Replacements in a minibinder against an SbsA Ig-like domain-containing protein

The target was an SbsA Ig-like domain-containing protein from Thermanaerothrix, possibly a single domain of it. Its site consisted mainly of two β-strands and the loops nearby, and the binder was a 67-residue miniprotein.

Target sequence: MLRYHPLQPDPDALPPSQVRFKSVKVEPWPEGRKVRVLMDITPFQQPPNIEVTITDLEGHEITSAHIIENVDYRLVITLHLRKIVPQTQYRLIVRMIYPDVGAVDEQSLIFELLPPPEA

Starting binder: SNNLVYFSLRPGFPVIVPIDEEGRLVFHKDSARTQDGPVELSPKDRKKLMKKLKKTAKEMGLELVVV

The two are predicted to dock like this:
Amino acid sequence: MLRYHPLQPDPDALPPSQVRFKSVKVEPWPEGRKVRVLMDITPFQQPPNIEVTITDLEGHEITSAHIIENVDYRLVITLHLRKIVPQTQYRLIVRMIYPDVGAVDEQSLIFELLPPPEA
Amino acid sequence: SNNLVYFSLRPGFPVIVPIDEEGRLVFHKDSARTQDGPVELSPKDRKKLMKKLKKTAKEMGLELVVV
Repeated sequence: MLRYHPLQPDPDALPPSQVRFKSVKVEPWPEGRKVRVLMDITPFQQPPNIEVTITDLEGHEITSAHIIENVDYRLVITLHLRKIVPQTQYRLIVRMIYPDVGAVDEQSLIFELLPPPEA
Repeated sequence: SNNLVYFSLRPGFPVIVPIDEEGRLVFHKDSARTQDGPVELSPKDRKKLMKKLKKTAKEMGLELVVV
């Protein structure tokens, strides 16, 4: 199954405490100062909330997204790194959250934003 | 300054609602933002989304503003 279906339980679906990111990838797209975040998630019994944050290397938040009650096992979102921050390296942090339990998984990685195309 | 909240009305159909600089969840009821641009939600979808917005605003400690 590629997504959560409340009336057709996935036999491999995991309880909240066991849900994990199977992989997390970033595809930088310097034209327009965008990044795509690709997340593969274990099948789940309940839709999780997902928190996606991009910071500089000092930990200052640049942008974030909150995905509420996510139903997709493969999730792609696009984030804009608005307004020209001069640095080239950033930190992505993704958190799997169930409100009654808290964060059940967290992954981070450093990525580089490619230089903008020449004018 | 770019805080976005994604609400899944159905698989593959997230509605995107920003959190402004004052910590308010700002929803434009007549022109809902999606990844493919703005759309007009059906009355049923709008009601469903309003329920989700109120729940999320309470859980995150945010004010909900509907314009």

At the start, the binder's first strand paired with a target strand, the backbones of L4 and Y6 hydrogen-bonding to target S64, H66 and I68. The binder's helix laid T56 against target I68 and M60 against target H66, while its K52 and K55 formed salt bridges with target E69. Structures and binding effects alike were computed, not measured. Each trial modified the best design so far, the incumbent, and was compared with it.

1. N2K + Y6S lowered computed binding. In the starting binder, loop residue N2 had contacted target T63 and S64, and Y6 had rested against target A65, I67 and I77. Serine is too small to cover that hydrophobic patch, a plausible cost, but the variant could not be placed reliably on the target and neither replacement was tested alone.

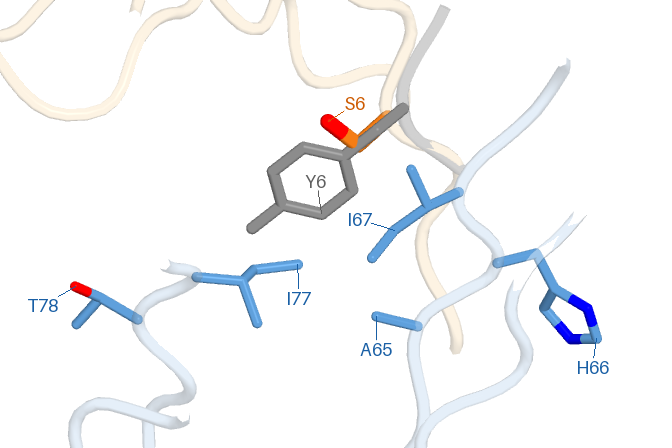
Y6S near target A65, I67 and I77, with the old side chain in gray, the new one in orange and target residues in blue. Only one of the repeated predictions is pictured each time, with dashes for its possible hydrogen bonds; the description keeps to bonds found in a majority of the models.

2. With F7W + E59F, computed binding went down. Binder F7 had leaned on target I68, whereas E59, on the helix, only grazed target P99. No dependable bound arrangement emerged, so it remained unclear whether the bulkier indole or the exchange of a charge for an aromatic ring was responsible.

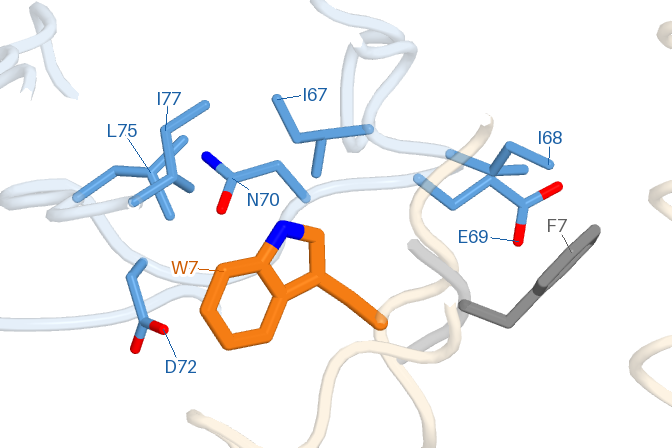
F7W with the surrounding target residues, including I67, I68 and E69.

3. Q35E + L53A raised computed binding, and this design became the incumbent. In a binder loop, Q35 had made only glancing contact with target V76, while E35 hydrogen-bonded to both the backbone and side chain of target T78. Helix position 53 had no lasting target contact before or after, and binder N2 lost its backbone pairing with target S64. A carboxylate accepts hydrogen bonds well, making E35 the likelier contributor, although A53 could have acted indirectly.

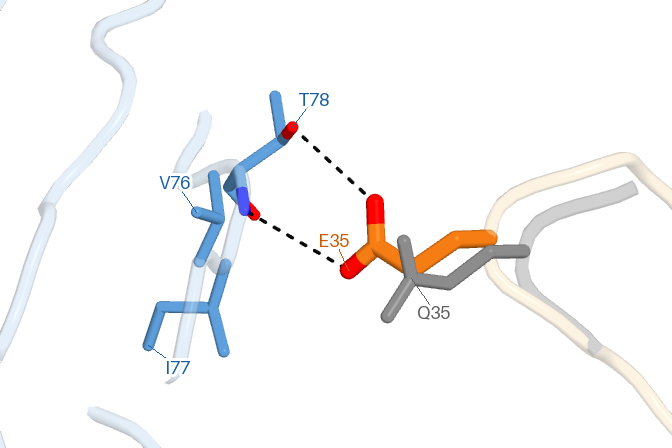
Q35E beside target V76, I77 and T78.

4. Computed binding fell with V5Y. The valine, in the binder's first strand, had touched target I68; tyrosine kept that contact and also reached target H66. Binder N2 regained its pairing with target S64, but binder M60 lost contact with H66. The large ring may therefore have displaced useful packing by the helix.

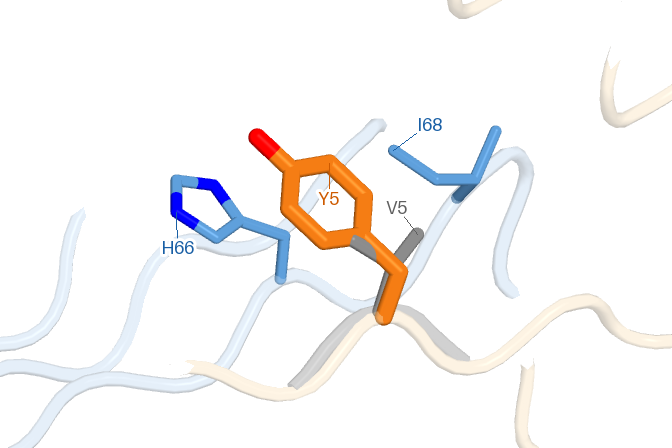
V5Y beside target H66 and I68.

5. L4G + F7T sent computed binding far down. Binder L4 had paired through its backbone with target S64 and H66, and F7 had lain against target I68; the variant had no trustworthy placement. Glycine may have loosened the pairing strand while threonine removed hydrophobic surface, but their shares could not be separated.

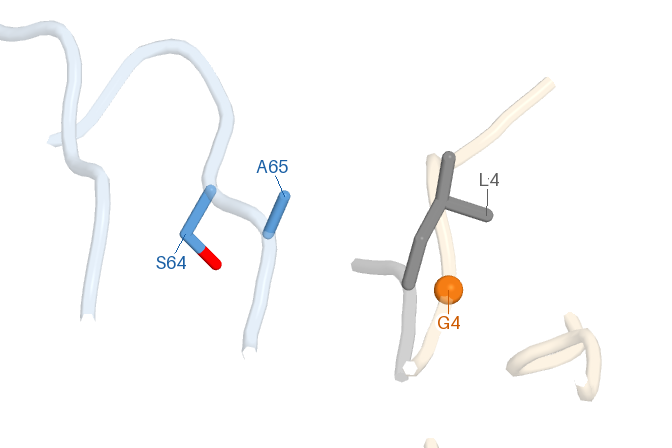
L4G near target S64 and A65.

6. After N3H + E35D, computed binding rose sharply, and both replacements were carried forward. In the binder's first strand, N3 had hydrogen-bonded only to target S64, whereas H3 reached target E61 as well. The shorter D35 gave up the bond to the side chain of target T78, kept the one to its backbone, and settled against target I77 and T78. Binder Y6 also gained a hydrogen bond to the T78 backbone, and binder N2 paired again with S64. This suggested a closer fit across both target strands, with neither replacement alone earning the credit.

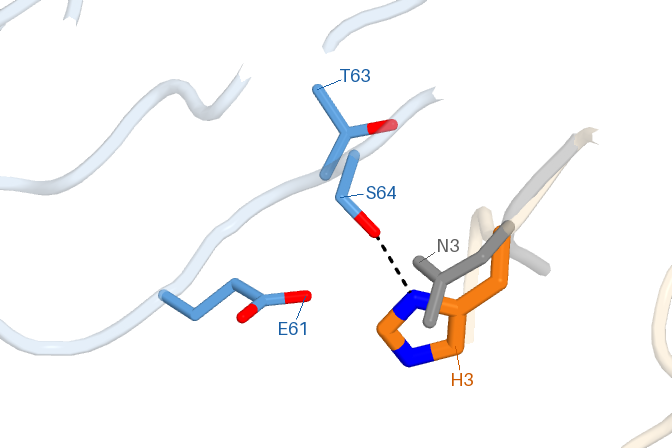
N3H with target E61, T63 and S64.

7. N2T + L4Y brought computed binding down. In the incumbent, binder N2 also touched and hydrogen-bonded to target R82. T2 lost those contacts, though it added hydrogen bonds to target I62 and T63. Binder Y4 made the same backbone bonds as leucine, with no new partner for its ring. The contacts did not clearly explain the decline.

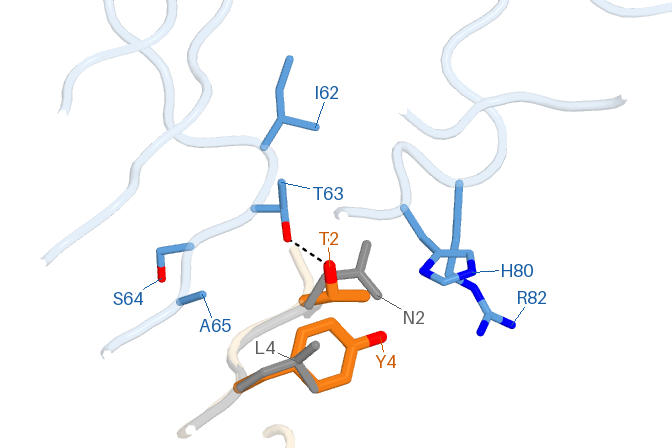
N2T + L4Y near target I62, T63, S64, A65 and R82.

8. Computed binding dropped steeply with N2L + M60G. Binder L2 retained the backbone pairing with target S64 but lost asparagine's contacts with target T63 and R82. On the helix, G60 had no side chain to replace methionine against target H66. Glycine also tends to destabilize helices, so lost polar contacts, lost packing and a weaker fold could all have contributed.

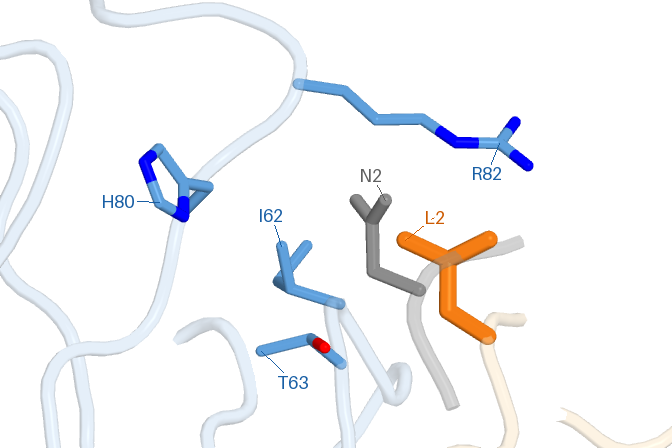
N2L near target I62, T63, H80 and R82.

9. Y6N + G12Y produced a large fall in computed binding, and no reliable complex was predicted. Binder Y6 had covered target A65, I67 and I77, and the backbone of loop residue G12 had hydrogen-bonded to target D72. Polar asparagine was probably a poor match for that nonpolar patch, and tyrosine may have resisted a loop conformation that glycine adopts easily.

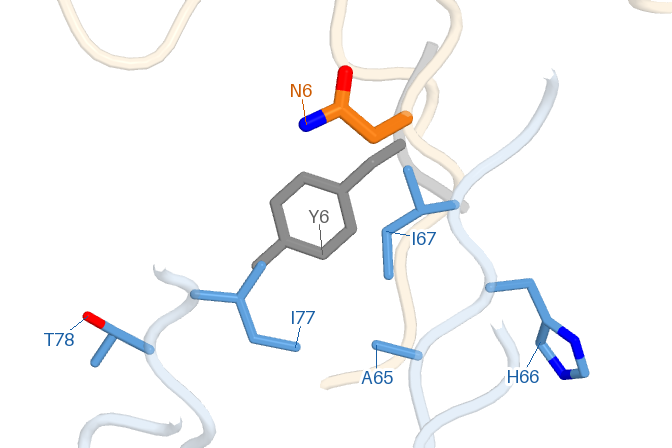
Y6N facing target A65, I67, I77 and T78.

10. With G12L + D35N, computed binding went far down. Binder L12 lost the backbone bond to target D72 and merely brushed target R3. Its neighbor P11 gained a backbone bond to R3 but came off target V71, suggesting that the loop had shifted. Neutral N35 still touched target T78, but without aspartate's hydrogen bond or its contact with target I77. Either binder loop could have accounted for the loss.

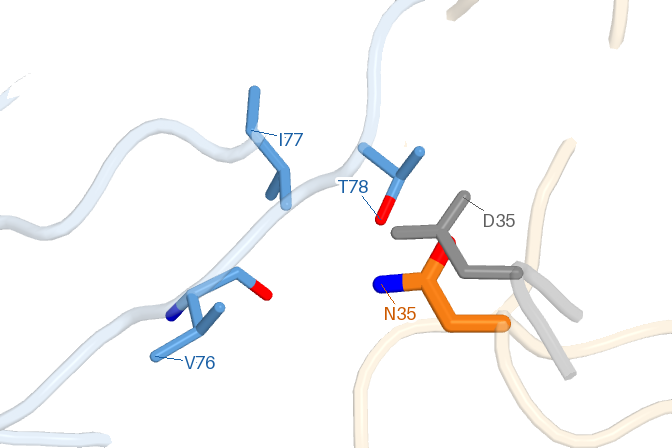
D35N beside target V76, I77 and T78.

11. N2T + Y6V left computed binding about the same, so the incumbent stayed. Binder V6 preserved the strand pairing and contact with target I67, but no longer reached target A65, I77 or T78. Binder T2 traded target R82 for a backbone bond to target I62. Elsewhere, binder L4 met A65 and binder D35 added a hydrogen bond to T78, while binder K52 lost its salt bridge to target E69. Valine, hydrophobic and well suited to strands, was apparently tolerated in this pairing, perhaps because other residues compensated.

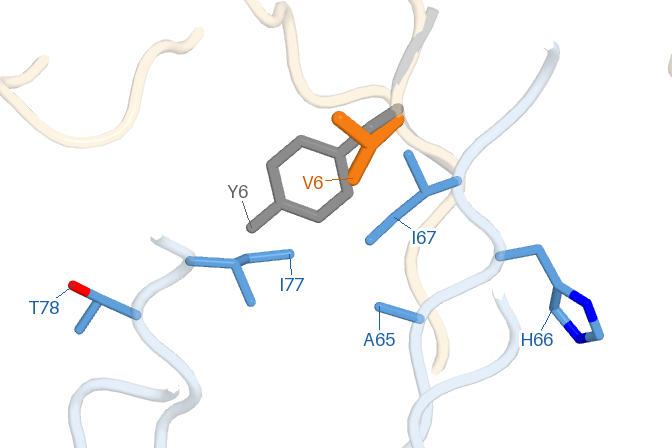
Y6V facing target A65, I67, I77 and T78.

12. F7I alone drove computed binding far down. Isoleucine contacted target I68 as phenylalanine had, while binder L4 gained contact with target A65 and binder D35 lost it with target I77. These modest shifts did not explain so large an effect. The ring's size and flat shape may have helped seat the binder's first strand.

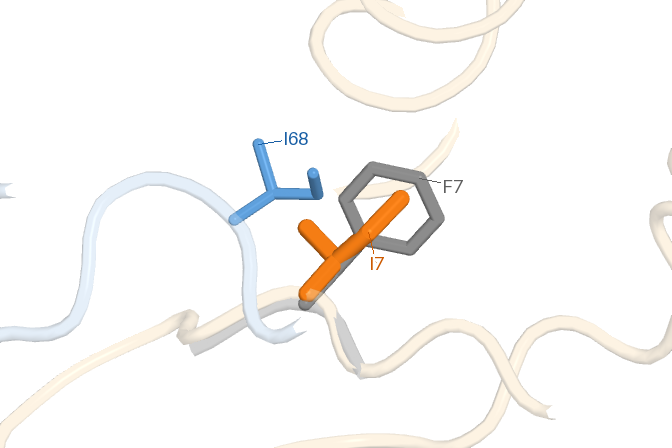
F7I next to target I68.

13. A steep decline in computed binding followed N2Y + D35Q. Binder Y2 still lay against target R82 and paired with target S64, but lost the hydrogen bonds to target T63 and R82. Binder Q35 bonded to the backbones of target V76 and T78, yet lacked aspartate's packing against I77 and T78. As in trial 10, removing the acid accompanied a large loss, though again alongside another replacement.

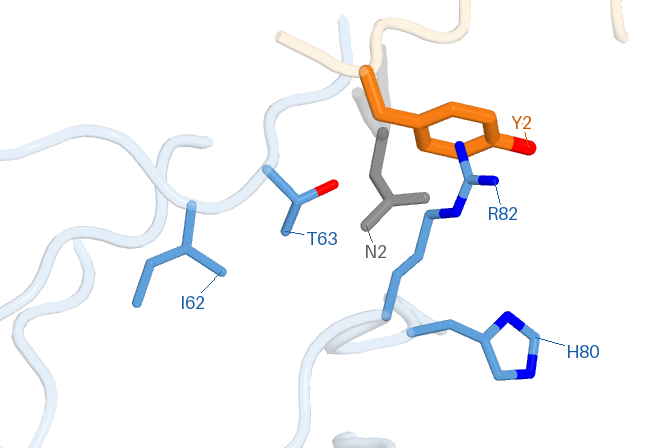
N2Y near target I62, T63, H80 and R82.

14. Computed binding went up with P14Y, giving a new incumbent. Proline, in the binder's second strand, had made no persistent target contact. Tyrosine packed against target I67 and L75 and hydrogen-bonded to target N70 and D72, although binder D35 slipped off target I77. A nonpolar ring with a polar tip probably suited this spot, where hydrophobic strand residues bordered a polar loop. Removing proline may also have eased the strand's geometry.

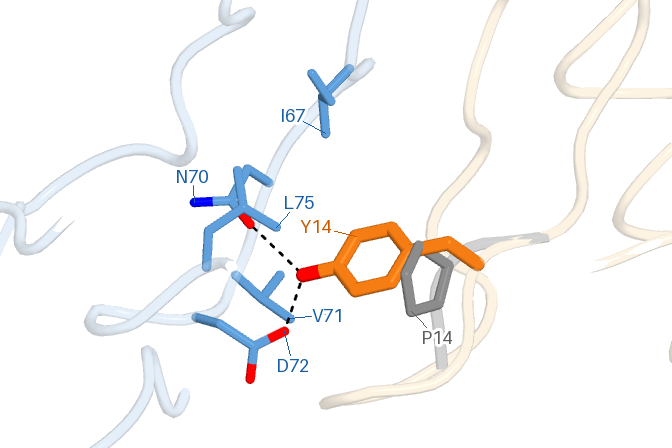
P14Y among target I67, N70, D72 and L75.

15. N2D + H3N made essentially no difference to computed binding and was not kept. Binder D2 preserved the backbone bonds to target T63 and S64 and added a salt bridge to target R82. Binder N3 hydrogen-bonded to target S64 and H66, as histidine did in this incumbent, but lost the ring's packing against them. Binder S1 and V5 picked up contacts with target I62 and H66, respectively. The gains and losses may have cancelled.

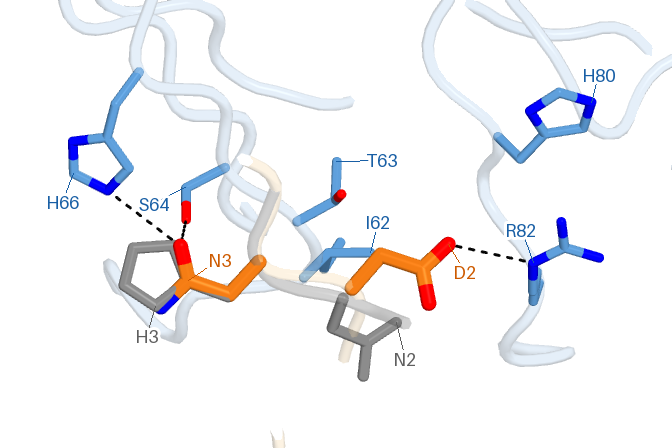
N2D + H3N near target T63, S64, H66 and R82.

16. F7I, now in the design carrying Y14, lowered computed binding greatly. This time binder I7 held no stable contact with the target, where phenylalanine had met I68, and binder K52 lost its salt bridge to target E69. Together with trial 12, this suggested that hydrophobicity alone was not enough at position 7.

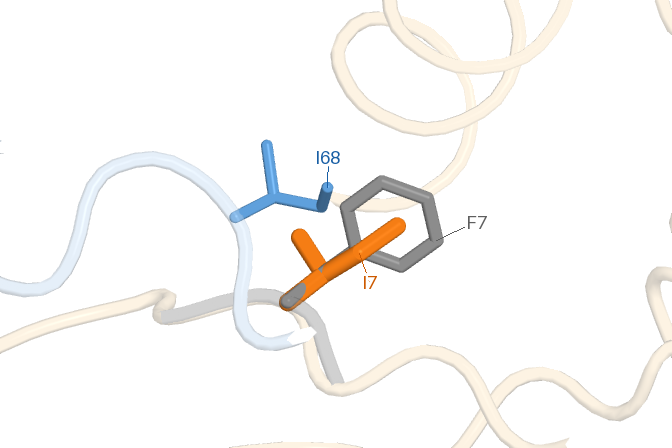
F7I alongside target I68.

The best design came from trial 14 and carried N3H + P14Y + Q35D + L53A relative to the start. Its computed binding was far higher than the starting binder's, and its interface was predicted with confidence.

Final binder: SNHLVYFSLRPGFYVIVPIDEEGRLVFHKDSARTDDGPVELSPKDRKKLMKKAKKTAKEMGLELVVV

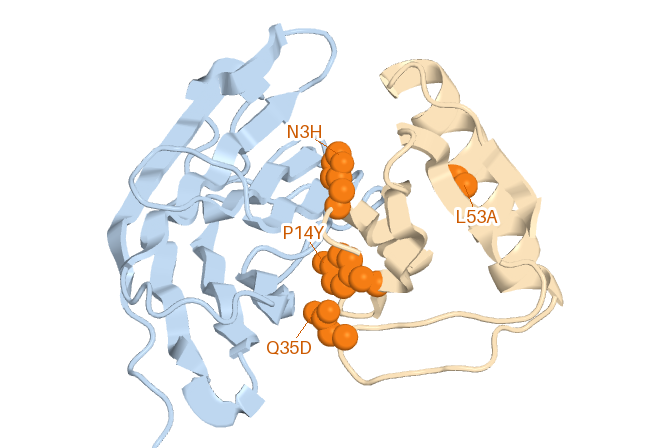
The whole final complex, with the target in pale blue, the binder in pale orange and side chains that differ from the start as orange spheres.

For this target, the predictions favored a binder whose positions 2, 4 and 6 paired through the backbone with target S64, H66 and I68. Hydrophobic side chains flanked that pairing: binder V5 and F7 on target I68, and binder Y6 over target A65, I67 and I77, with valine tolerated there alongside T2. They also favored tyrosine at binder position 14, spanning target I67, L75, N70 and D72, and an acid at 35 near target T78, best seen as aspartate together with histidine at 3. Small polar residues suited position 2. The best design retained G12 in its loop and, on its helix, T56 and M60 for packing and two lysines facing target E69.

The clearest things to avoid were isoleucine at binder position 7 and tyrosine at 5, each of which lowered computed binding alone. On the weaker evidence of paired replacements, the predictions also disfavored small polar residues at 6, tryptophan or threonine at 7, glycine at 4 or 60, bulky residues at 2 or 12, and neutral amides at 35.